The target is a putative toxin-antitoxin system toxin component of the PIN family, from an Elusimicrobiota bacterium.

Target sequence: MKKIVVDTNIFISALLGSKSCQQIYEFLKEDKFQLVISENLVTELKSTLILAKFEFTKEEIDELIEHVLQKAQKVESTVKIDICRDPKDNIIIECAIAGKADFIVTGDEDLLTLKSFRKIPIITPKKFLEIIS

Starting minibinder sequence: MSEIQKKFLERAQESIDILKEKIKKAKENGEDYKKLEKAKYRIHAIRFIGSLLDLSDEEIEKLQEEYKKVLNQ

Backbone model:
């Protein structure tokens, strides 16, 4: 089973109606991959959902995230990465290293431009869906 | 039905009821309720969240149709 770190913006895109991003979370339900998360990445996701246009309450966010992540492998980052301008992107990379992820899945051009980090490929949602289909 | 499914459906219905009341109040005051764009985002969110919570397609579609009816008044 492949270990995957998913950019938090993929969840936002799924909420906005992106079919490819929604399909990633269907595959999570079907146990097609192992999701890897860290406390910092969970915090980033919660912060993004609070600020989003959906007007979620904190209670709604906490319940939803607990449900989505109940099967995720939780890891503690032991290294600090500072290669991206956006601290969120560095948090994604730190999580992937700590979890020994097989892929980082993102739509973020700053991350995609790296192509990989320490032999962990950084790929789009579309490419990831092609790999695990 | 699980507890998280029940809570989601309850909150979705509450959101629909609040939207209905806001639109009714705007119409009574001769106002155009311009927050309808937020309701469109919730239609998409309902589909995705409902699927994650293992709600049936029928239950999800029922909620989406209720939102669409409110938006098309």
């Amino acid at each position: 089973m492949k270990k995957i770190v998913v950019d938090t913006n993929i969840f936002i895109s799924a909420l906005l109606g992106s079919k490819s991003c929604q399909q990633i979370y269907e595959f999570l339900k079907e146990d097609k991959f192992q999701l890897v998360i860290s406390e910092n990445l969970v915090t980033e996701l919660k912060s993004t959902l609070i600020l989003a246009k959906f007007e979620f309450t904190k209670e709604e966010i906490d319940e939803l995230i607990e449900h989505v992540l109940q099967k995720a492998q939780k890891v503690e980052s032991t290294v600090k990465i500072d290669i991206c301008r956006d601290p969120k992107d560095n948090i994604i990379i730190e999580c992937a290293i700590a979890g020994k992820a097989d892929f980082i899945v993102t739509g973020d051009e700053d991350l995609l431009t790296l192509k990989s980090f320490r032999k962990i490929p950084i790929i789009t949602p579309k490419k990831f869906l092609e790999i695990i289909s | 039905m699980s507890e998280i499914q029940k809570k989601f459906l309850e909150r979705a219905q509450e959101s629909i009821d609040i939207l209905k009341e806001k639109i009714k109040k705007a119409k009574e005051n001769g106002e155009d309720y311009k927050k309808l764009e937020k309701a469109k985002y919730r239609i998409h969110a309902i589909r995705f969240i409902g699927s994650l919570l293992d709600l049936s397609d029928e239950e999800i579609e029922k909620l989406q149709e209720e939102y669409k009816k409110v938006l098309n008044q």

All structures and binding outcomes here are computed, not measured.

In what direction, if any, would Leu52→Phe, in the binder's second helix, move predicted binding? Downward. Leu52 rests against the target's Phe11 and makes a backbone hydrogen bond to its His67. With phenylalanine, the binder has no reliable placement, so contacts cannot explain the loss. The starting design remains the baseline.

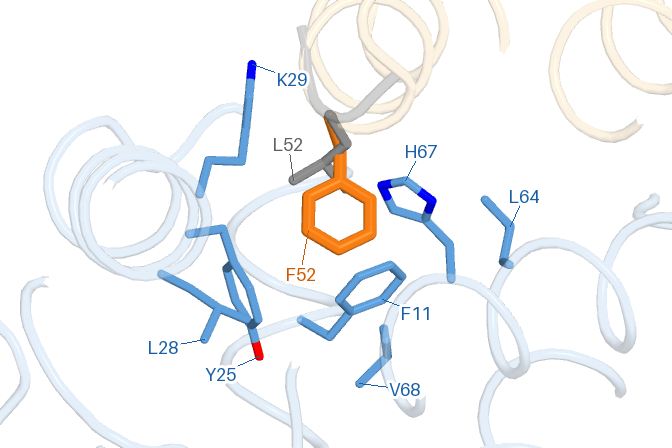
Leu52→Phe near target Phe11, Tyr25 and His67, with the old side chain gray, the new one orange and target residues blue. Each close-up shows one of several predicted models, with close polar atoms joined by dashes; some don't hold up in repeat predictions, and the text doesn't count them.

Is the Ser51→His variant predicted to bind more tightly than the baseline? No, binding is essentially unchanged. This second-helix position loses its hydrogen bond to target Glu26 but keeps its backbone bond to target Lys29, suggesting that the serine's bond is dispensable. The mutation is not kept.

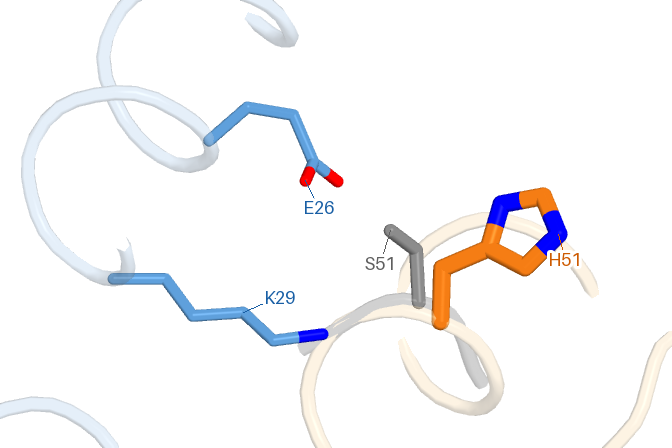
Ser51→His beside target Glu26 and Lys29.

If we swap in Leu52→Asp, does the binder hold on any differently? Yes, its predicted grip weakens, and its position becomes uncertain. A charged group is probably a poor substitute for leucine against the nonpolar ring of target Phe11. Leu52 stays.

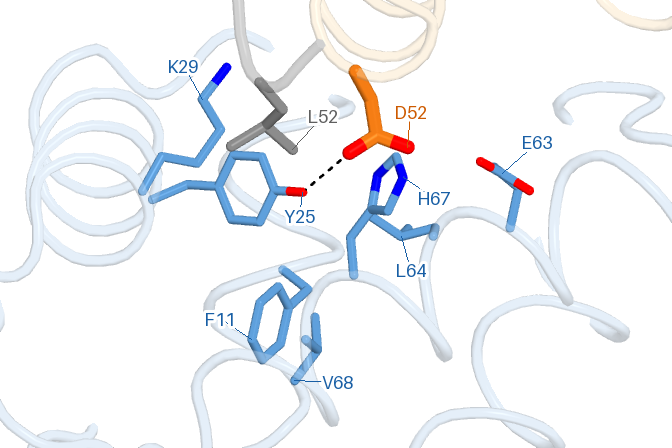
Leu52→Asp near target Phe11, Leu64 and His67.

Does Ala45→Asp/Phe48→Leu/Leu52→Tyr, all in the second helix, improve predicted binding? No, it is a regression. In the baseline, Ala45 touches target Phe54, while Phe48 nestles among target Phe11, Ala14, Leu15, Gln22 and Tyr25. Adding charge and removing a ring could disturb this largely nonpolar contact, but the variant has no dependable bound structure and no single mutation can be blamed. All three are dropped.

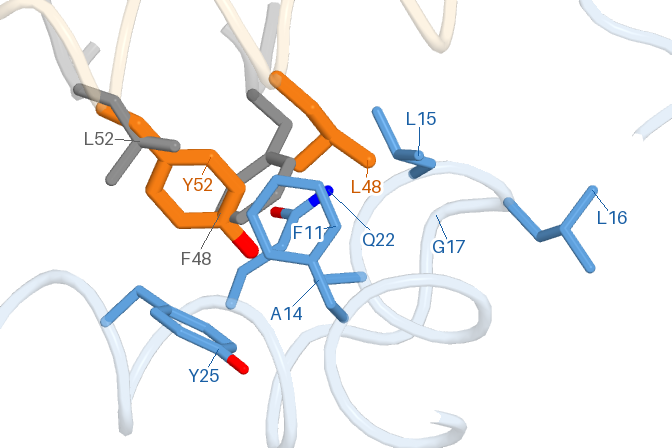
Leu52→Tyr and Phe48→Leu laid onto the baseline's pose, near target Phe11, Ala14, Leu15 and Tyr25.

Is Leu52→Met/Leu53→Tyr/Asp54→Glu predicted to improve on the baseline? No, they are roughly equal. Met52 still meets target Phe11 and also leans on His67. In the binder's following loop, Tyr53 preserves leucine's contact with target His67, while Glu54 gives up aspartate's salt bridge to target Lys29. These effects may be small or may cancel, and the baseline stands.

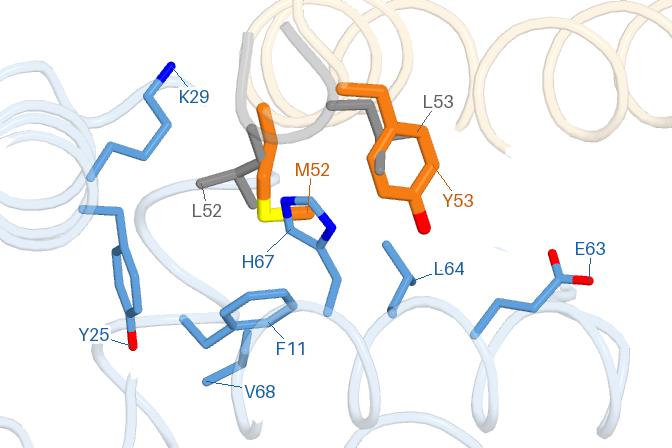
Leu52→Met and Leu53→Tyr near target Phe11, Lys29 and His67.

Does Ile49→Met leave the target bound more firmly? No, just as firmly, according to the prediction. From the second helix, either side chain reaches target Leu15, Phe56 and Leu64, so this hydrophobic patch seems to accept both shapes. Ile49 is retained.

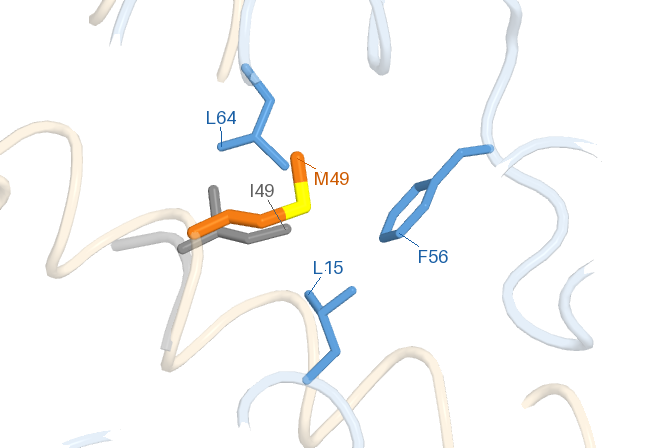
Ile49→Met with target Leu15, Phe56 and Leu64.

Which way, if any, would Phe48→Met move predicted binding? Sharply downward, with no trustworthy docking arrangement. Methionine is hydrophobic too, but its flexible chain probably cannot replace the broad, rigid ring against target Phe11, Ala14 and Leu15. The baseline keeps Phe48.

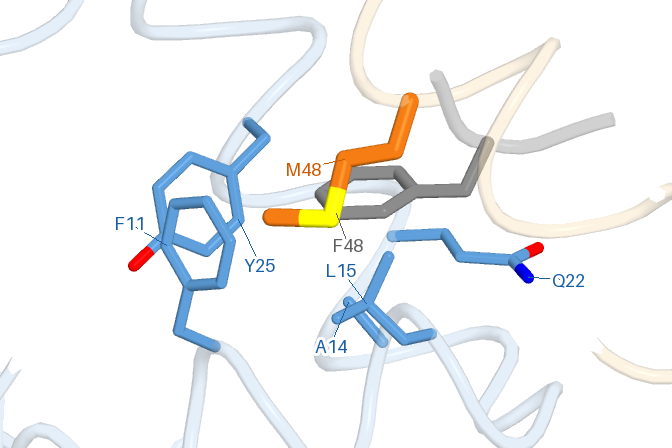
Phe48→Met among target Phe11, Ala14, Leu15, Gln22 and Tyr25.

Is Arg11→Gln/Arg42→His/Leu53→Ile expected to bind more tightly than the baseline? No, binding is weaker. Arg11, in the binder's first helix, forms salt bridges with target Glu59 and Glu63. Arg42, in the second, pairs with target Glu60 and hydrogen-bonds to the backbone of target Phe54. Losing positive charge beside this acidic patch is a plausible cause, although the loop changes too and the variant cannot be placed with confidence. It is set aside.

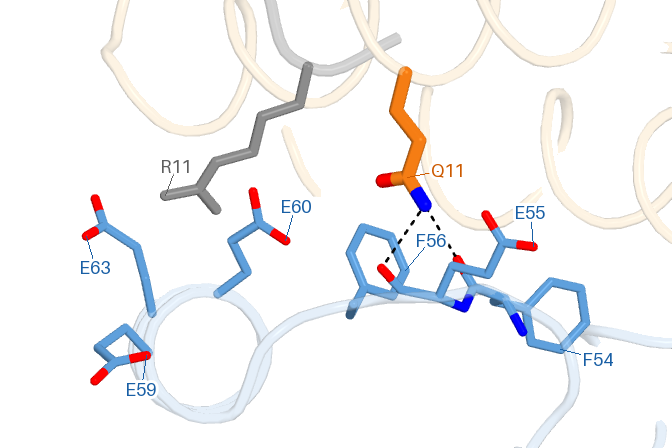
Arg11→Gln near target Glu59, Glu60 and Glu63.

If we swap in Ile4→Leu/Leu52→Phe, does the modelled hold change? Yes, it loosens. First-helix Ile4 lies against target His67 in the baseline, but the variant's contacts are unresolved. Since Leu52→Phe is already unfavorable alone, this step says little about position 4. Neither mutation is kept.

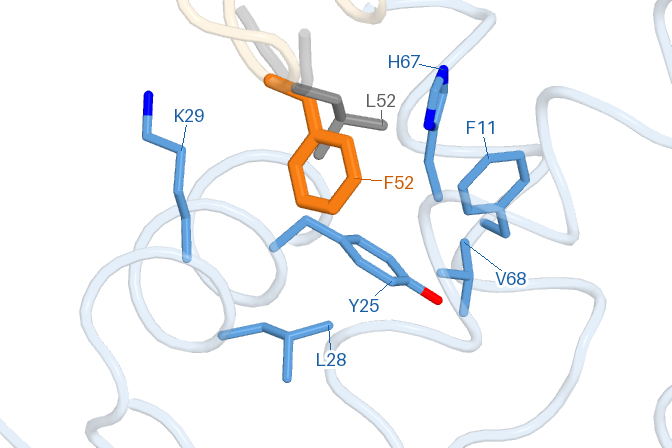
Leu52→Phe near target Phe11, Tyr25, His67 and Val68.

Does His44→Met represent a gain in predicted binding? Yes, an improvement. In the second helix, histidine only grazes target Leu15, whereas methionine settles against target Leu16. A flexible, nonpolar side chain likely suits these leucines better than a polar ring does. Met44 joins the baseline.

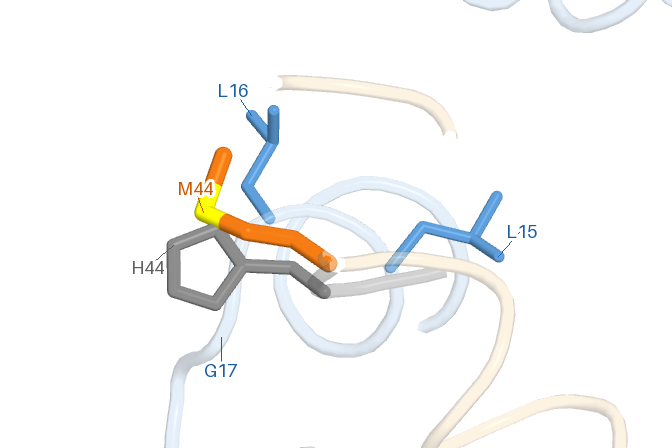
His44→Met beside target Leu15, Leu16 and Gly17.

With Met44 in place, is Leu52→Phe predicted to improve on the baseline? No, it is a setback. The ring keeps the contact with target Phe11 and also presses on Tyr25, His67 and Val68. Elsewhere, binder Lys7 gains packing against target Glu63, but binder Ile4 parts from target His67 and binder Arg42 from target Phe56. Accommodating the ring may cost more across the interface than it gains locally. Leu52 stays.

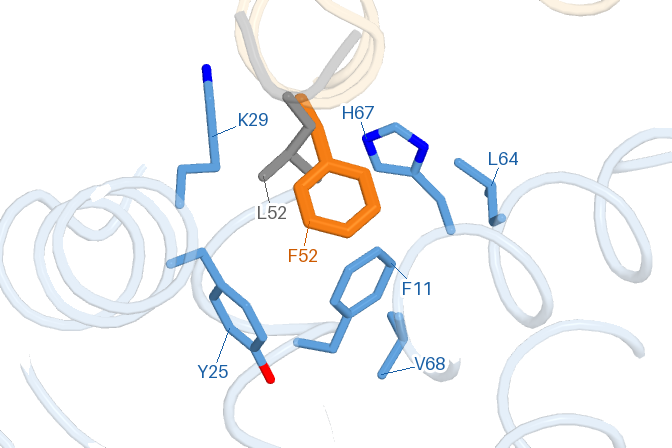
Leu52→Phe among target Phe11, Tyr25, His67 and Val68.

Does Lys7→Gln/Phe48→Ser/Ser51→Thr leave the target bound more firmly? No, far less firmly in the prediction, and no clear binding mode emerges. Glutamine cannot reproduce the salt bridge from first-helix Lys7 to target Glu63, and serine is too small to cover the surface beneath Phe48. Losing that ring is a likely contributor, given the methionine result, but this step does not isolate it. The baseline is unchanged.

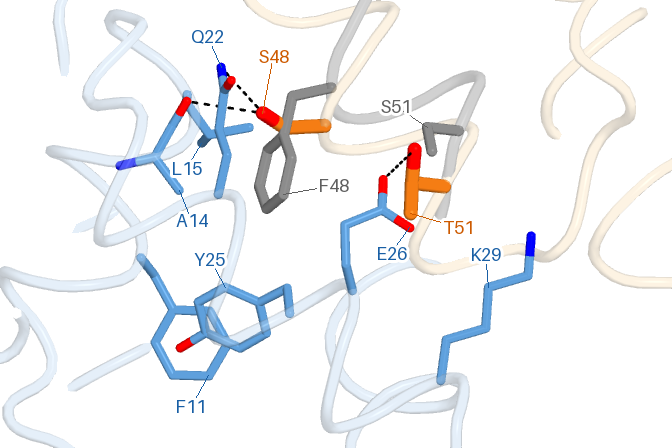
Phe48→Ser and Ser51→Thr near target Phe11, Leu15, Glu26 and Lys29.

In what direction, if any, would Arg11→Ser/Phe48→Leu/Ile49→Val move computed binding? Downward. Ser11 hydrogen-bonds to target Glu60, but the salt bridges to Glu59 and Glu63 are gone. Leu48 no longer reaches target Gln22 or Tyr25, and Val49 loses target Leu15. New contacts from binder Ser51 and Leu52 apparently do not make up for the smaller side chains, and the variant is dropped.

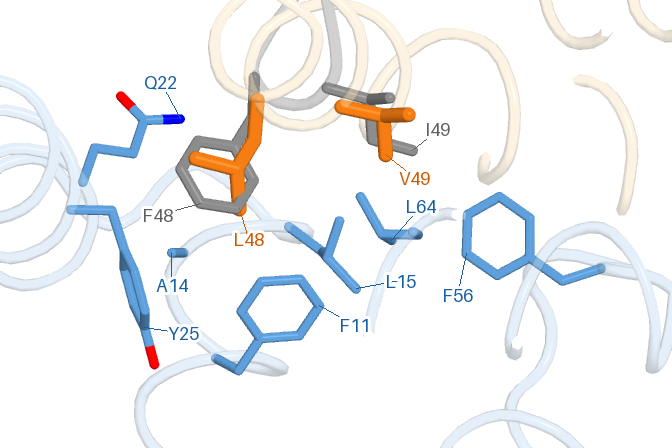
Phe48→Leu and Ile49→Val near target Phe11, Leu15, Tyr25, Phe56 and Leu64.

Is Lys7→Glu/Leu52→Phe predicted to bind more tightly than the baseline? No, binding is much weaker, and the complex is poorly defined. Reversing the charge that paired with target Glu63 may add repulsion to the penalty already seen with Phe52. Neither mutation carries forward.

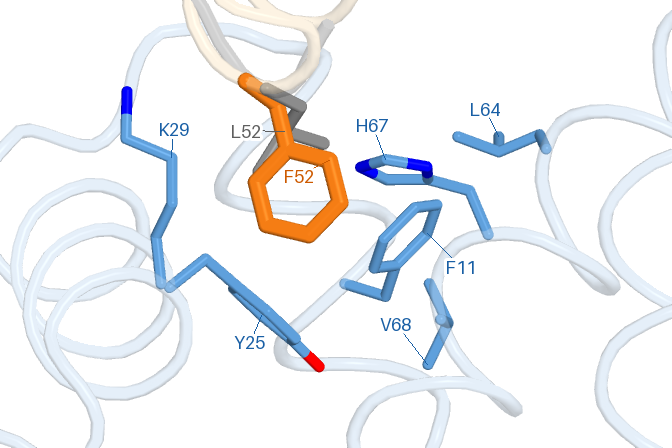
Leu52→Phe near target Phe11, Tyr25, Leu64 and His67.

If we swap in Ala12→Val/Ala45→Lys, does the binder hold on any differently? Yes, it is predicted to hold on better. Ala45 touches target Leu15 and Phe54, whereas lysine lies along Phe54 and Phe56, hydrogen-bonds to the Phe54 backbone and forms a salt bridge with target Glu60. Its long carbon chain and charged tip seem well suited to aromatic rings beside an acid. Binder Arg42, meanwhile, shifts its salt bridge from target Glu60 to Glu55. First-helix position 12 makes no lasting target contact before or after, though an indirect contribution is possible. Both mutations enter the baseline.

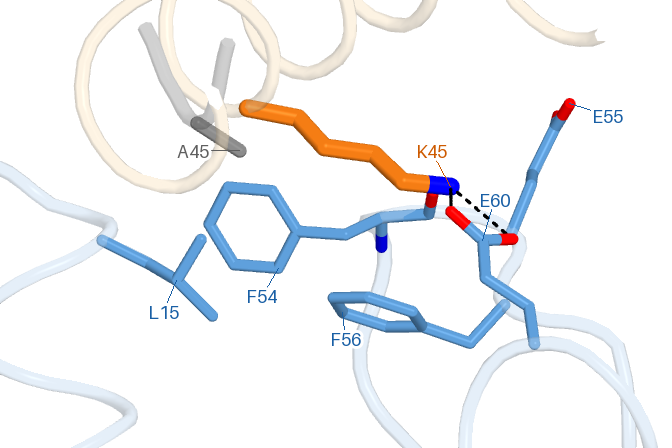
Ala45→Lys with target Phe54, Phe56 and Glu60.

Does Ser51→Trp/Leu52→Phe/Glu66→Lys improve predicted binding? Yes, it does. Trp51 keeps hydrogen bonds to target Glu26 and Lys29 while spreading its rings over Gln22, Tyr25 and Glu26. Phe52 extends leucine's contacts with target Phe11 and Val68 to Tyr25, Leu64 and His67. In the third helix, Lys66 pairs with target Glu60, where glutamate had no stable partner. Binder Ile4 loses target His67, Lys7 its salt bridge to target Glu63, and Arg11 its packing against target Glu60.

Since Leu52→Phe alone lowers predicted binding on earlier baselines, either its new surroundings suit it better or the other mutations outweigh its cost. All three join the baseline.

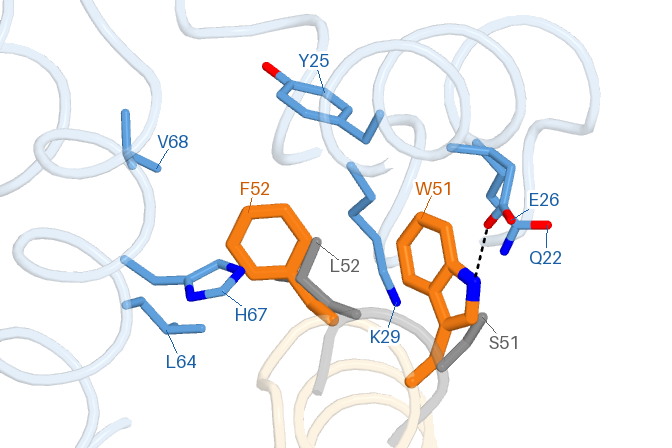
Leu52→Phe and Ser51→Trp with target Gln22, Tyr25, Glu26, Leu64 and His67.

Does Arg42→Trp/Phe48→Tyr leave the target bound more firmly? No, much less firmly in the model, which finds no convincing fit. Tryptophan cannot keep arginine's salt bridge to target Glu55, and tyrosine would bring a hydroxyl among the target's nonpolar Phe11, Ala14, Leu15 and Leu64. Either or both could be responsible, and neither is kept.

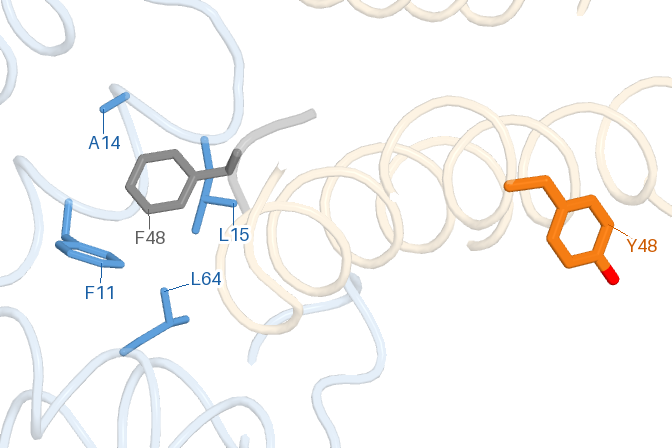
Phe48→Tyr laid onto the baseline's pose, near target Phe11, Ala14, Leu15 and Leu64.

The best design carries Ala12→Val/His44→Met/Ala45→Lys/Ser51→Trp/Leu52→Phe/Glu66→Lys. It is predicted to bind far better than the starting design, with a confidently modelled interface.

Final sequence: MSEIQKKFLERVQESIDILKEKIKKAKENGEDYKKLEKAKYRIMKIRFIGWFLDLSDEEIEKLQEKYKKVLNQ

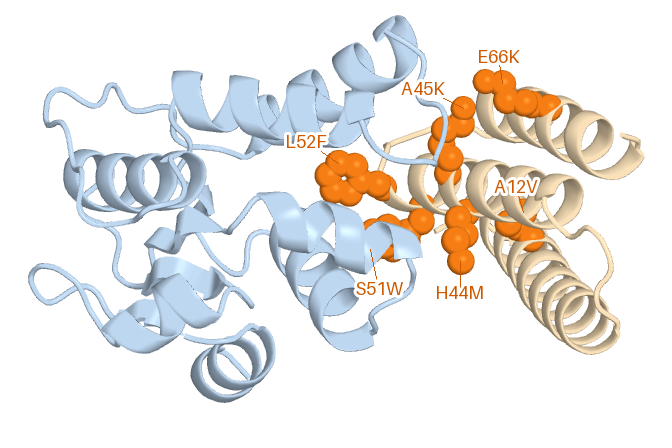
The whole final complex, with the target pale blue, the binder pale orange and side chains that differ from the start as orange spheres.

The predictions favor a binder whose second helix lays hydrophobic side chains across the target's Phe11, Ala14, Leu15, Leu16 and Leu64. Phenylalanine at binder position 48 appears central, since every variant replacing it fares worse. Methionine is preferred to histidine at 44, and either isoleucine or methionine serves at 49. Tryptophan at 51 and phenylalanine at 52 extend the contact around target Tyr25 and His67, though they are favored only as a set with Lys66.

Beside this surface, the predictions favor long, positively charged side chains: binder Lys38 and Arg42 facing target Glu55, and binder Lys45 and Lys66 facing target Glu60. They argue against aspartate at binder position 52, or phenylalanine there without supporting changes. On the weaker evidence of combined mutations, they also discourage removing positive charge or adding negative charge opposite the target's acidic patch.